User: The target is a helix-turn-helix domain-containing protein from Megasphaera.

Target sequence: MGRKKRVPLNPWETAYTTREDGHYIRLGDSFLESKAVQGLNHATFRVLIQMIKACAGKKEFTFSRPYYTQKCGLQNRTVIRAVDELEEKGFIKVVHEKYSRTGNKYAWSNDWKGRK

Starting minibinder sequence: ESRTAKLDRSIEILKKHDHPLAKLALAYLGGDGPDDNLIELQRETMTELRAFFKAQGFAKEFPRGPEDYSDNEALELMFKAAEILQ

Modelled complex:
């Protein structure tokens, strides 16, 4: 079921002229329209989207500030602030990982859903 | 105290000091280039941090090698260095 060989691409679905990307993410209406997500700093939302893309549906993921500064087009300090906001507002929780320079490990949290 | 608050205060302090460490840390915090540029800035900053703590008599605040710190631990060391400079 769900047999749909070709769906015409909307202009925003890829930056390529004539082909689609190999990977897309889904964002729900209730997520996008929530007060919690709408209340995020704009740069923080940009970081969140890149995290959702990079995690590939996993409940835990590694976050590298150099990778995300490049992928988001943001300064390092802006990414630092963004991650701090996501932790504070209950979108992610740090999984403590000592001695790692490959980046911190985070887990997704549902805590943001219980806030107004 | 939040990491953002420590970060913002540390940046304010570092901007006011004409010190090699302050210049490196600000370049690292303001970096937005390819991954290898930011990694190099982090290495240089951590090396300078180690030398700074040693010269200031705070070697015990930097007990490990420059590459043995997580991103968050490295930030905390930079925050502490800013407080020492203040």
């Amino acid at each position: 079921m769900g047999r749909k060989k070709r769906v015409p691409l909307n202009p925003w679905e890829t930056a390529y002229t004539t082909r689609e990307d190999g990977h897309y993410i889904r964002l729900g209406d209730s997520f996008l329209e929530s007060k919690a997500v709408q209340g995020l700093n704009h740069a923080t939302f940009r970081v969140l989207i890149q995290m959702i893309k990079a995690c590939a549906g996993k409940k835990e993921f590694t976050f590298s500030r150099p990778y995300y500064t490049q992928k988001c087009g943001l300064q390092n300090r802006t990414v630092i602030r963004a991650v701090d906001e996501l932790e504070e507002k209950g979108f992610i929780k740090v999984v403590h990982e000592k001695y790692s320079r490959t980046g911190n490990k985070y887990a997704w949290s549902n805590d943001w859903k219980g806030r107004k | 105290e939040s990491r953002t608050a420590k970060l913002d205060r540390s940046i304010e302090i570092l901007k006011k000091h004409d010190h090699p460490l302050a210049k490196l840390a600000l370049a690292y915090l303001g970096g937005d280039g390819p991954d290898d540029n930011l990694i190099e800035l982090q290495r240089e900053t951590m090396t300078e941090l180690r030398a700074f703590f040693k010269a200031q008599g705070f070697a015990k605040e930097f007990p490990r090698g420059p590459e043995d710190y997580s991103d968050n631990e490295a930030l905390e060391l930079m925050f502490k260095a800013a407080e020492i400079l203040q």

Expert: All structures and binding outcomes discussed here are computed, and none is measured.

User: Does the binder replacement L7M help, hurt or make no difference?

Expert: It is predicted to be about neutral, so the starting sequence remains the working design. In the binder's first helix, L7 packs against target R77 and I80. Methionine keeps both and also reaches R81. Elsewhere, binder S70 and N72 gain contact with target E97, while binder D35 loses a hydrogen bond to the backbone of target Y67.

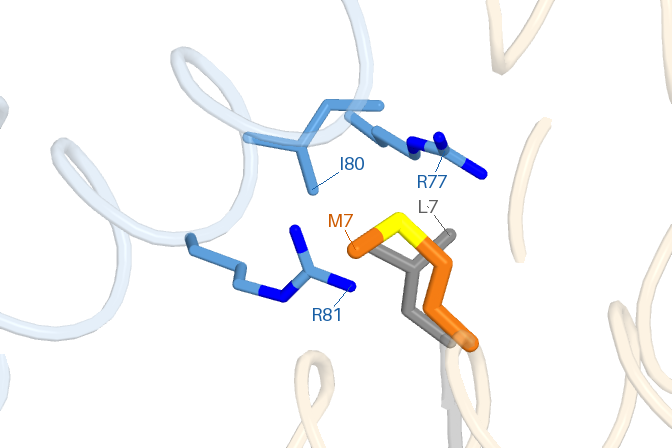
L7M beside target R77, I80 and R81, with the old side chain gray, the new one orange and target residues blue. Here and below, any dashes link polar atoms that lie close in one sampled model; the text counts only contacts that most of the models share.

User: What effect is expected from L7Y?

Expert: It is expected to diminish binding greatly. The mutant cannot be placed reliably on the target. Since leucine and methionine both fit against target R77 and I80, the rigid, bulky tyrosine ring probably needs more room than this spot offers.

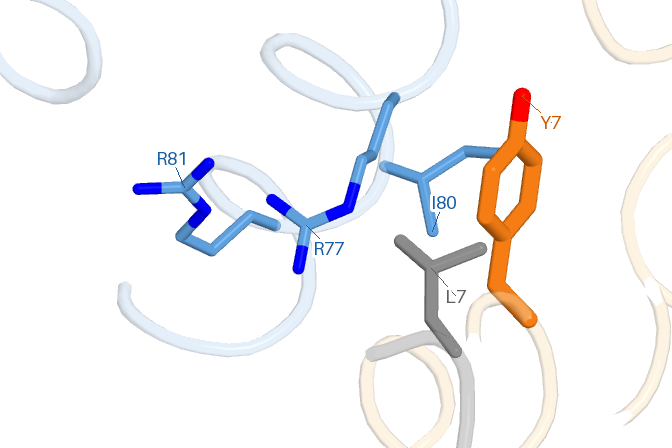
L7Y with target R77, I80 and R81.

User: Where does D8T stand relative to the working design?

Expert: Far behind it in predicted binding. D8, also in the first helix, forms a salt bridge with target R81, and with threonine no dependable binding arrangement emerges. Losing the charge is a likely cause, though threonine also tends to suit helices poorly.

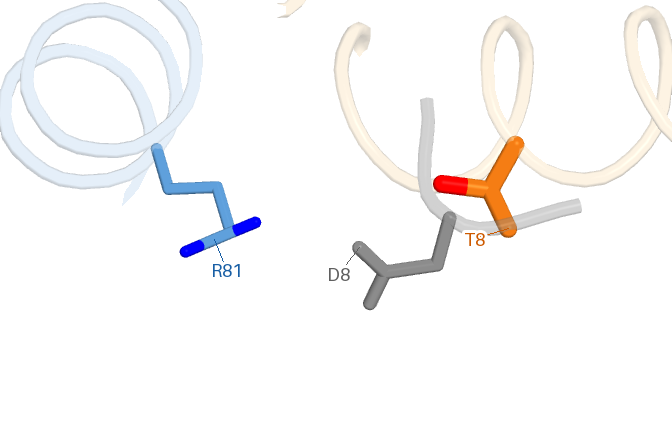
D8T with target R81.

User: How does binding shift, if at all, with Y69Q?

Expert: Predicted binding shifts downward, and the mutant's position on the target is uncertain. Y69 sits in the loop before the binder's fourth helix and only grazes target R101, which explains little. Its ring may help hold the loop in shape.

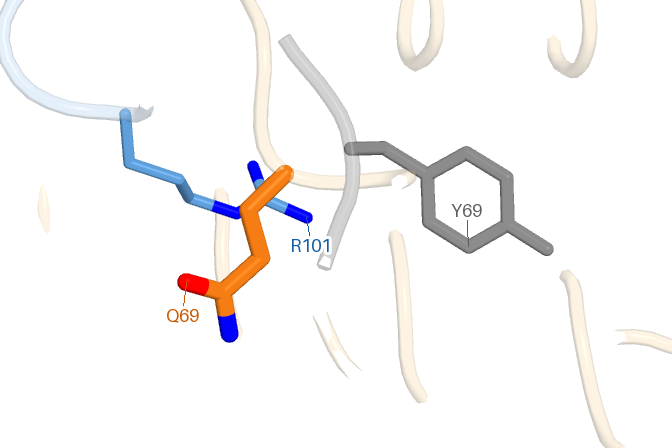
Y69Q laid onto the earlier design's pose, with target R101.

User: Is the Q42W mutant a stronger or weaker binder than the working design?

Expert: Weaker, as modelled. Q42, in the third helix, has no consistent target contact at this stage, and the mutant has no trustworthy pose. The contacts leave the cause open, although tryptophan's bulk may be hard to accommodate.

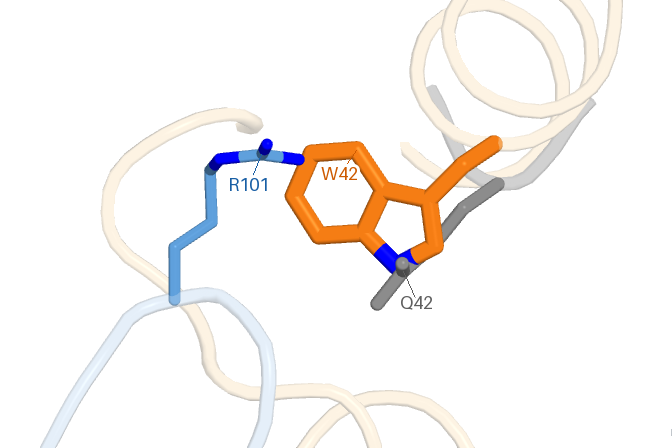
Q42W with target R101.

User: How would you rate D68R?

Expert: It is predicted to help, and this mutant becomes the working design. In the binder's loop, D68 only brushes target R101, whereas arginine packs against target Y99. A long, positively charged side chain can lie along an aromatic ring, which plausibly outweighs the loss of the hydrogen bond from binder D35 to target Y67.

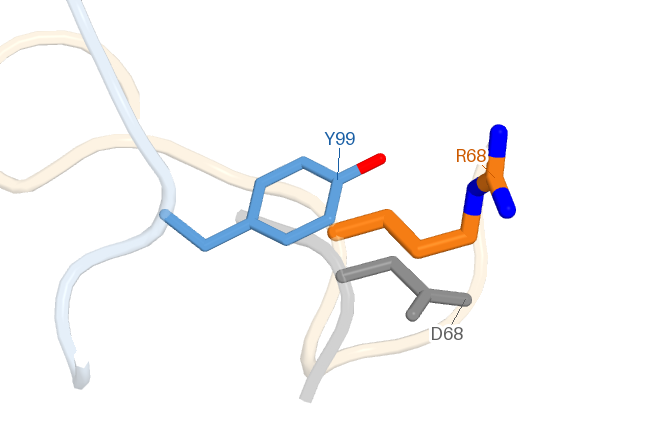
D68R with target Y99.

User: What should R68Y do to binding?

Expert: It is expected to reduce binding sharply. R68 rests on target Y99, but with tyrosine in its place the complex cannot be modelled with confidence. Although two aromatic rings can stack, this position seems to need arginine's flexibility, its charge or both.

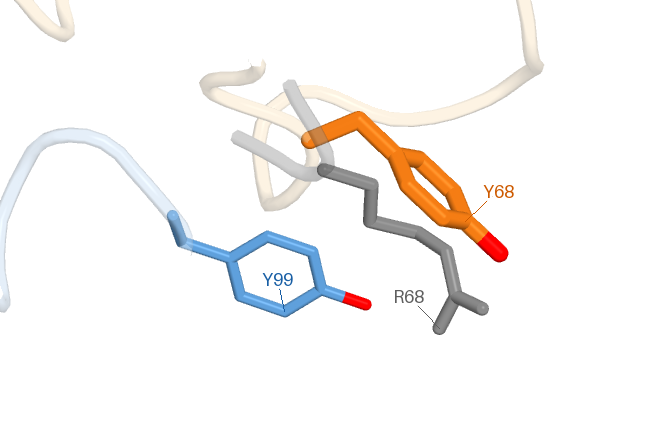
R68Y laid onto the earlier design's pose, with target Y99.

User: How does D35V compare with the working design?

Expert: It comes out ahead in predicted binding and is carried forward alongside R68. D35, in the third helix, no longer has a steady partner on the target. Valine packs against target P66, Y67 and Q70, and its backbone hydrogen-bonds to Q70. A small nonpolar side chain probably suits the proline and tyrosine rings better than a charge that prefers water.

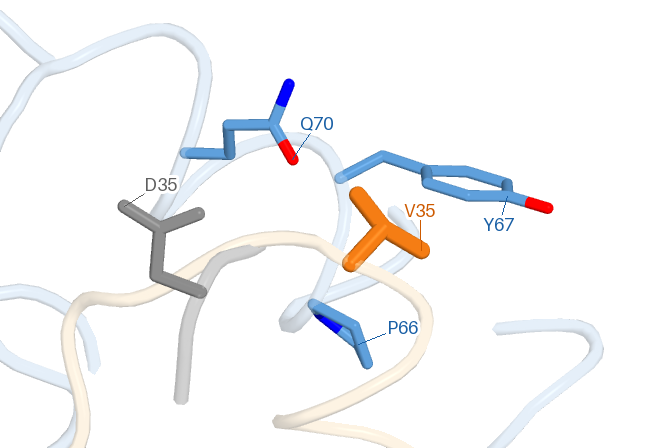
D35V with target P66, Y67 and Q70, the old binder laid onto the new pose.

User: Does N72R move binding either way?

Expert: Predicted binding hardly moves, so N72 stays. In the current pose this fourth-helix residue packs against target E97 and hydrogen-bonds to it. Arginine keeps the packing and forms salt bridges with target E87 and E97, but binder Q42 loses a hydrogen bond it now makes to target S100. These changes may offset each other, and exposed salt bridges often add little.

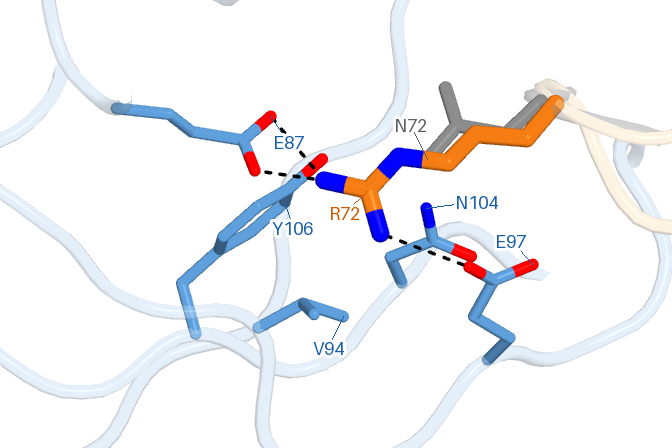
N72R with target E87, V94, E97, N104 and Y106.

User: Does Y28L make a stronger or weaker binder?

Expert: A much weaker one, by prediction, with no reliable placement on the target. Y28, in the second helix, hydrogen-bonds through its backbone to target N76. Leucine could in principle do the same, so the ring or its hydroxyl probably matters, perhaps by positioning this stretch of the binder.

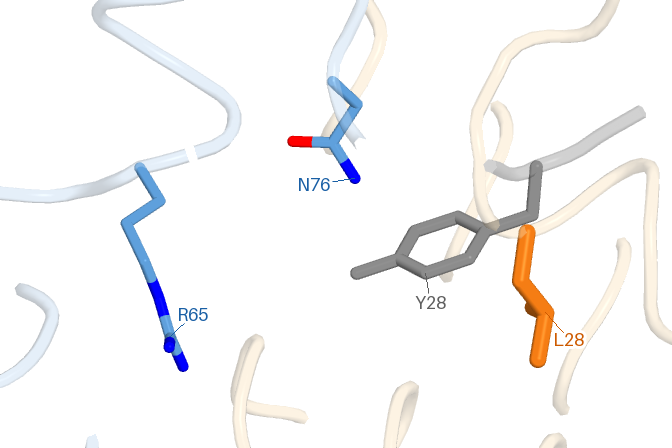
Y28L with target R65 and N76.

User: Is A74D helpful, harmful or neutral?

Expert: It is predicted to be very harmful. A74, in the fourth helix, only skims target S100. With aspartate the binder shifts, and the new side chain just brushes target R65. Binder R3 loses its packing on target I80, and binder V35 its packing on target P66. Binder G31 trades its backbone bond with target N76 for one with Q75. The site apparently copes poorly with added size or charge.

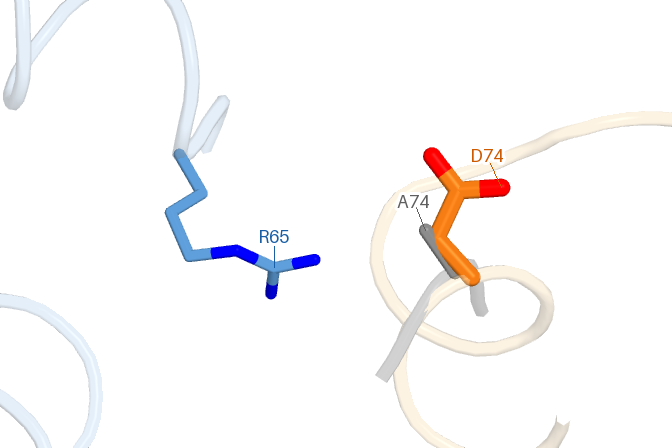
A74D with target R65, the old binder laid onto the new pose.

User: What is the expected effect of A25I?

Expert: It is expected to enhance binding, and it joins R68 and V35 in the working design. Neither residue at this second-helix position makes steady contact with the target, and binder I11 stops packing on target R77, so the contacts do not explain the gain. Isoleucine may fill out the binder's own core.

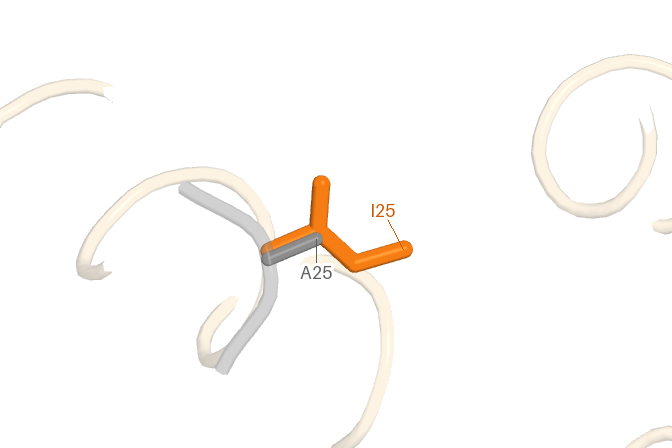
A25I, with no target residue close enough to be drawn.

User: Where does R68K fall against the working design?

Expert: About level in predicted binding, so arginine is kept. Lysine packs on target Y99 as arginine does. Given that aspartate and tyrosine both fare worse, the useful feature seems to be a long, flexible side chain with a positive tip.

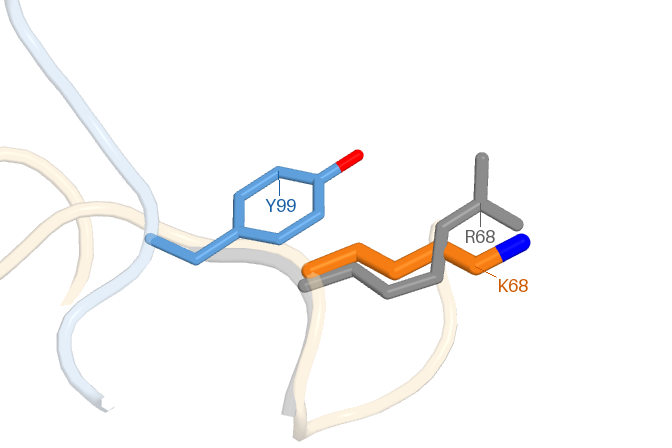
R68K with target Y99.

User: Which way, if any, does E73D shift binding?

Expert: Downward, in the prediction. E73, in the fourth helix, has only marginal contact with target E97, while the shorter aspartate puts its negative charge close to that glutamate. Binder L38 and I39 gain packing on target N76 and R101, respectively, but repulsion and aspartate's poorer fit in helices may count for more.

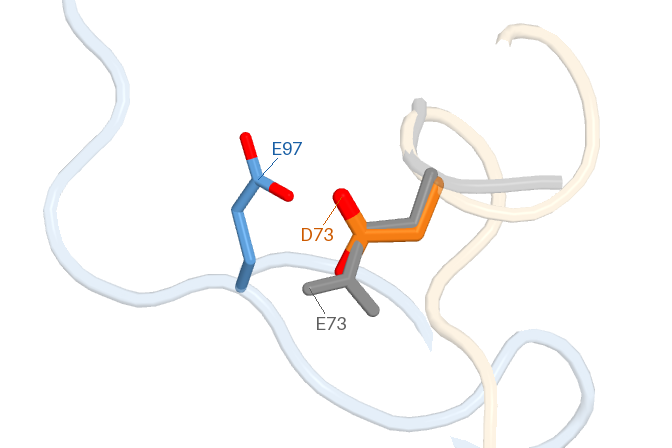
E73D with target E97.

User: Is L38F stronger or weaker than the working design?

Expert: It is modelled as weaker. L38, in the third helix, packs on target P66 and T69. Phenylalanine keeps P66 but exchanges T69 for N76. Binder I11 and D32 gain packing on target R77 and Q75, respectively, while binder K15 comes near the like-charged R77. The larger ring seems to disturb a fit that suits leucine.

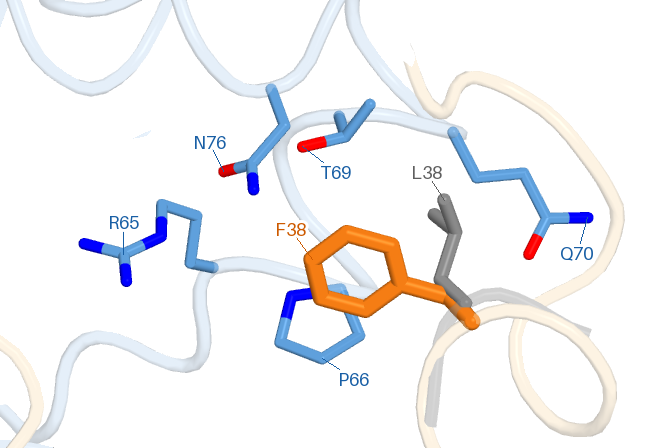
L38F with target R65, P66, T69, Q70 and N76.

User: Does S2D help, hurt or leave things as they are?

Expert: It is predicted to be roughly neutral, and serine stays. At the binder's N-terminus, S2 hardly touches target D84. Aspartate brings a like charge near D84, and binder S70 loses its packing on target E97. A mobile chain end may simply tolerate the repulsion.

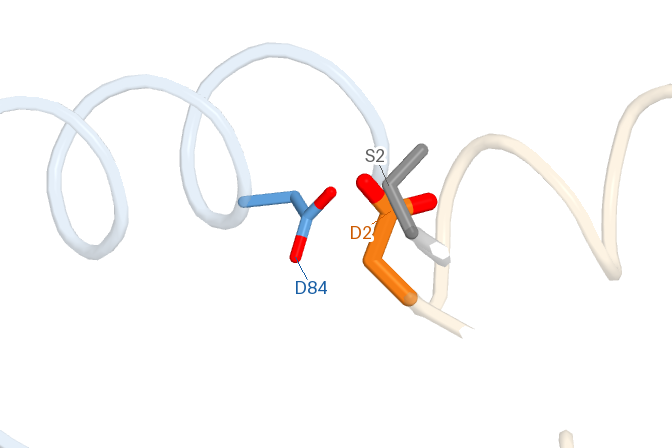
S2D with target D84.

User: Which design is best overall?

Expert: The one combining A25I, D35V and D68R. Its predicted binding is far better than that of the starting design, and its interface is modelled with confidence.

Final sequence: ESRTAKLDRSIEILKKHDHPLAKLILAYLGGDGPVDNLIELQRETMTELRAFFKAQGFAKEFPRGPERYSDNEALELMFKAAEILQ

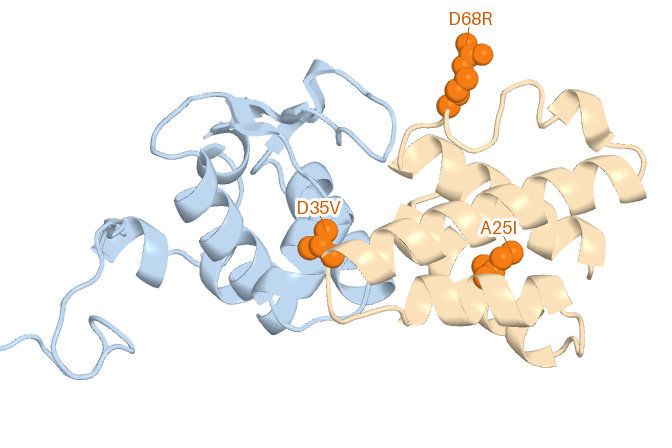
The whole final complex, with the target pale blue, the binder pale orange and side chains that differ from the start as orange spheres.

User: What does this target want from a binder?

Expert: Along the target helix bearing R77 to E87, the predictions favor complementary charges around a flexible nonpolar side chain. Binder D8 pairs with target R81, binder R3 pairs with target D84 and E87, and leucine or methionine at binder position 7 covers target R77 and I80. Binder T4 hydrogen-bonds to target D84 and binder L75 packs on target I80, though R3, T4 and L75 are untested by replacement.

Around target P66, they favor modest aliphatic side chains, namely binder V35 and L38, with I39 alongside. Binder Y28 is best kept: in the final model it hydrogen-bonds to target R65, which also forms a salt bridge with binder D71. The backbones of binder residues 28, 29 and 31 bond to target N76 and R77.

At the target loop from E97 to S100, they favor arginine or lysine at binder position 68 against Y99, and asparagine or arginine at 72 against E97. Binder Q42, Y69 and D71 hydrogen-bond to target S100. Away from the contacts, isoleucine is preferred to alanine at binder position 25.

The predictions argue against the aromatic replacements tried at binder positions 7, 38, 42 and 68, against aspartate at 73 or 74, and against giving up D8 or the tyrosines at 28 and 69.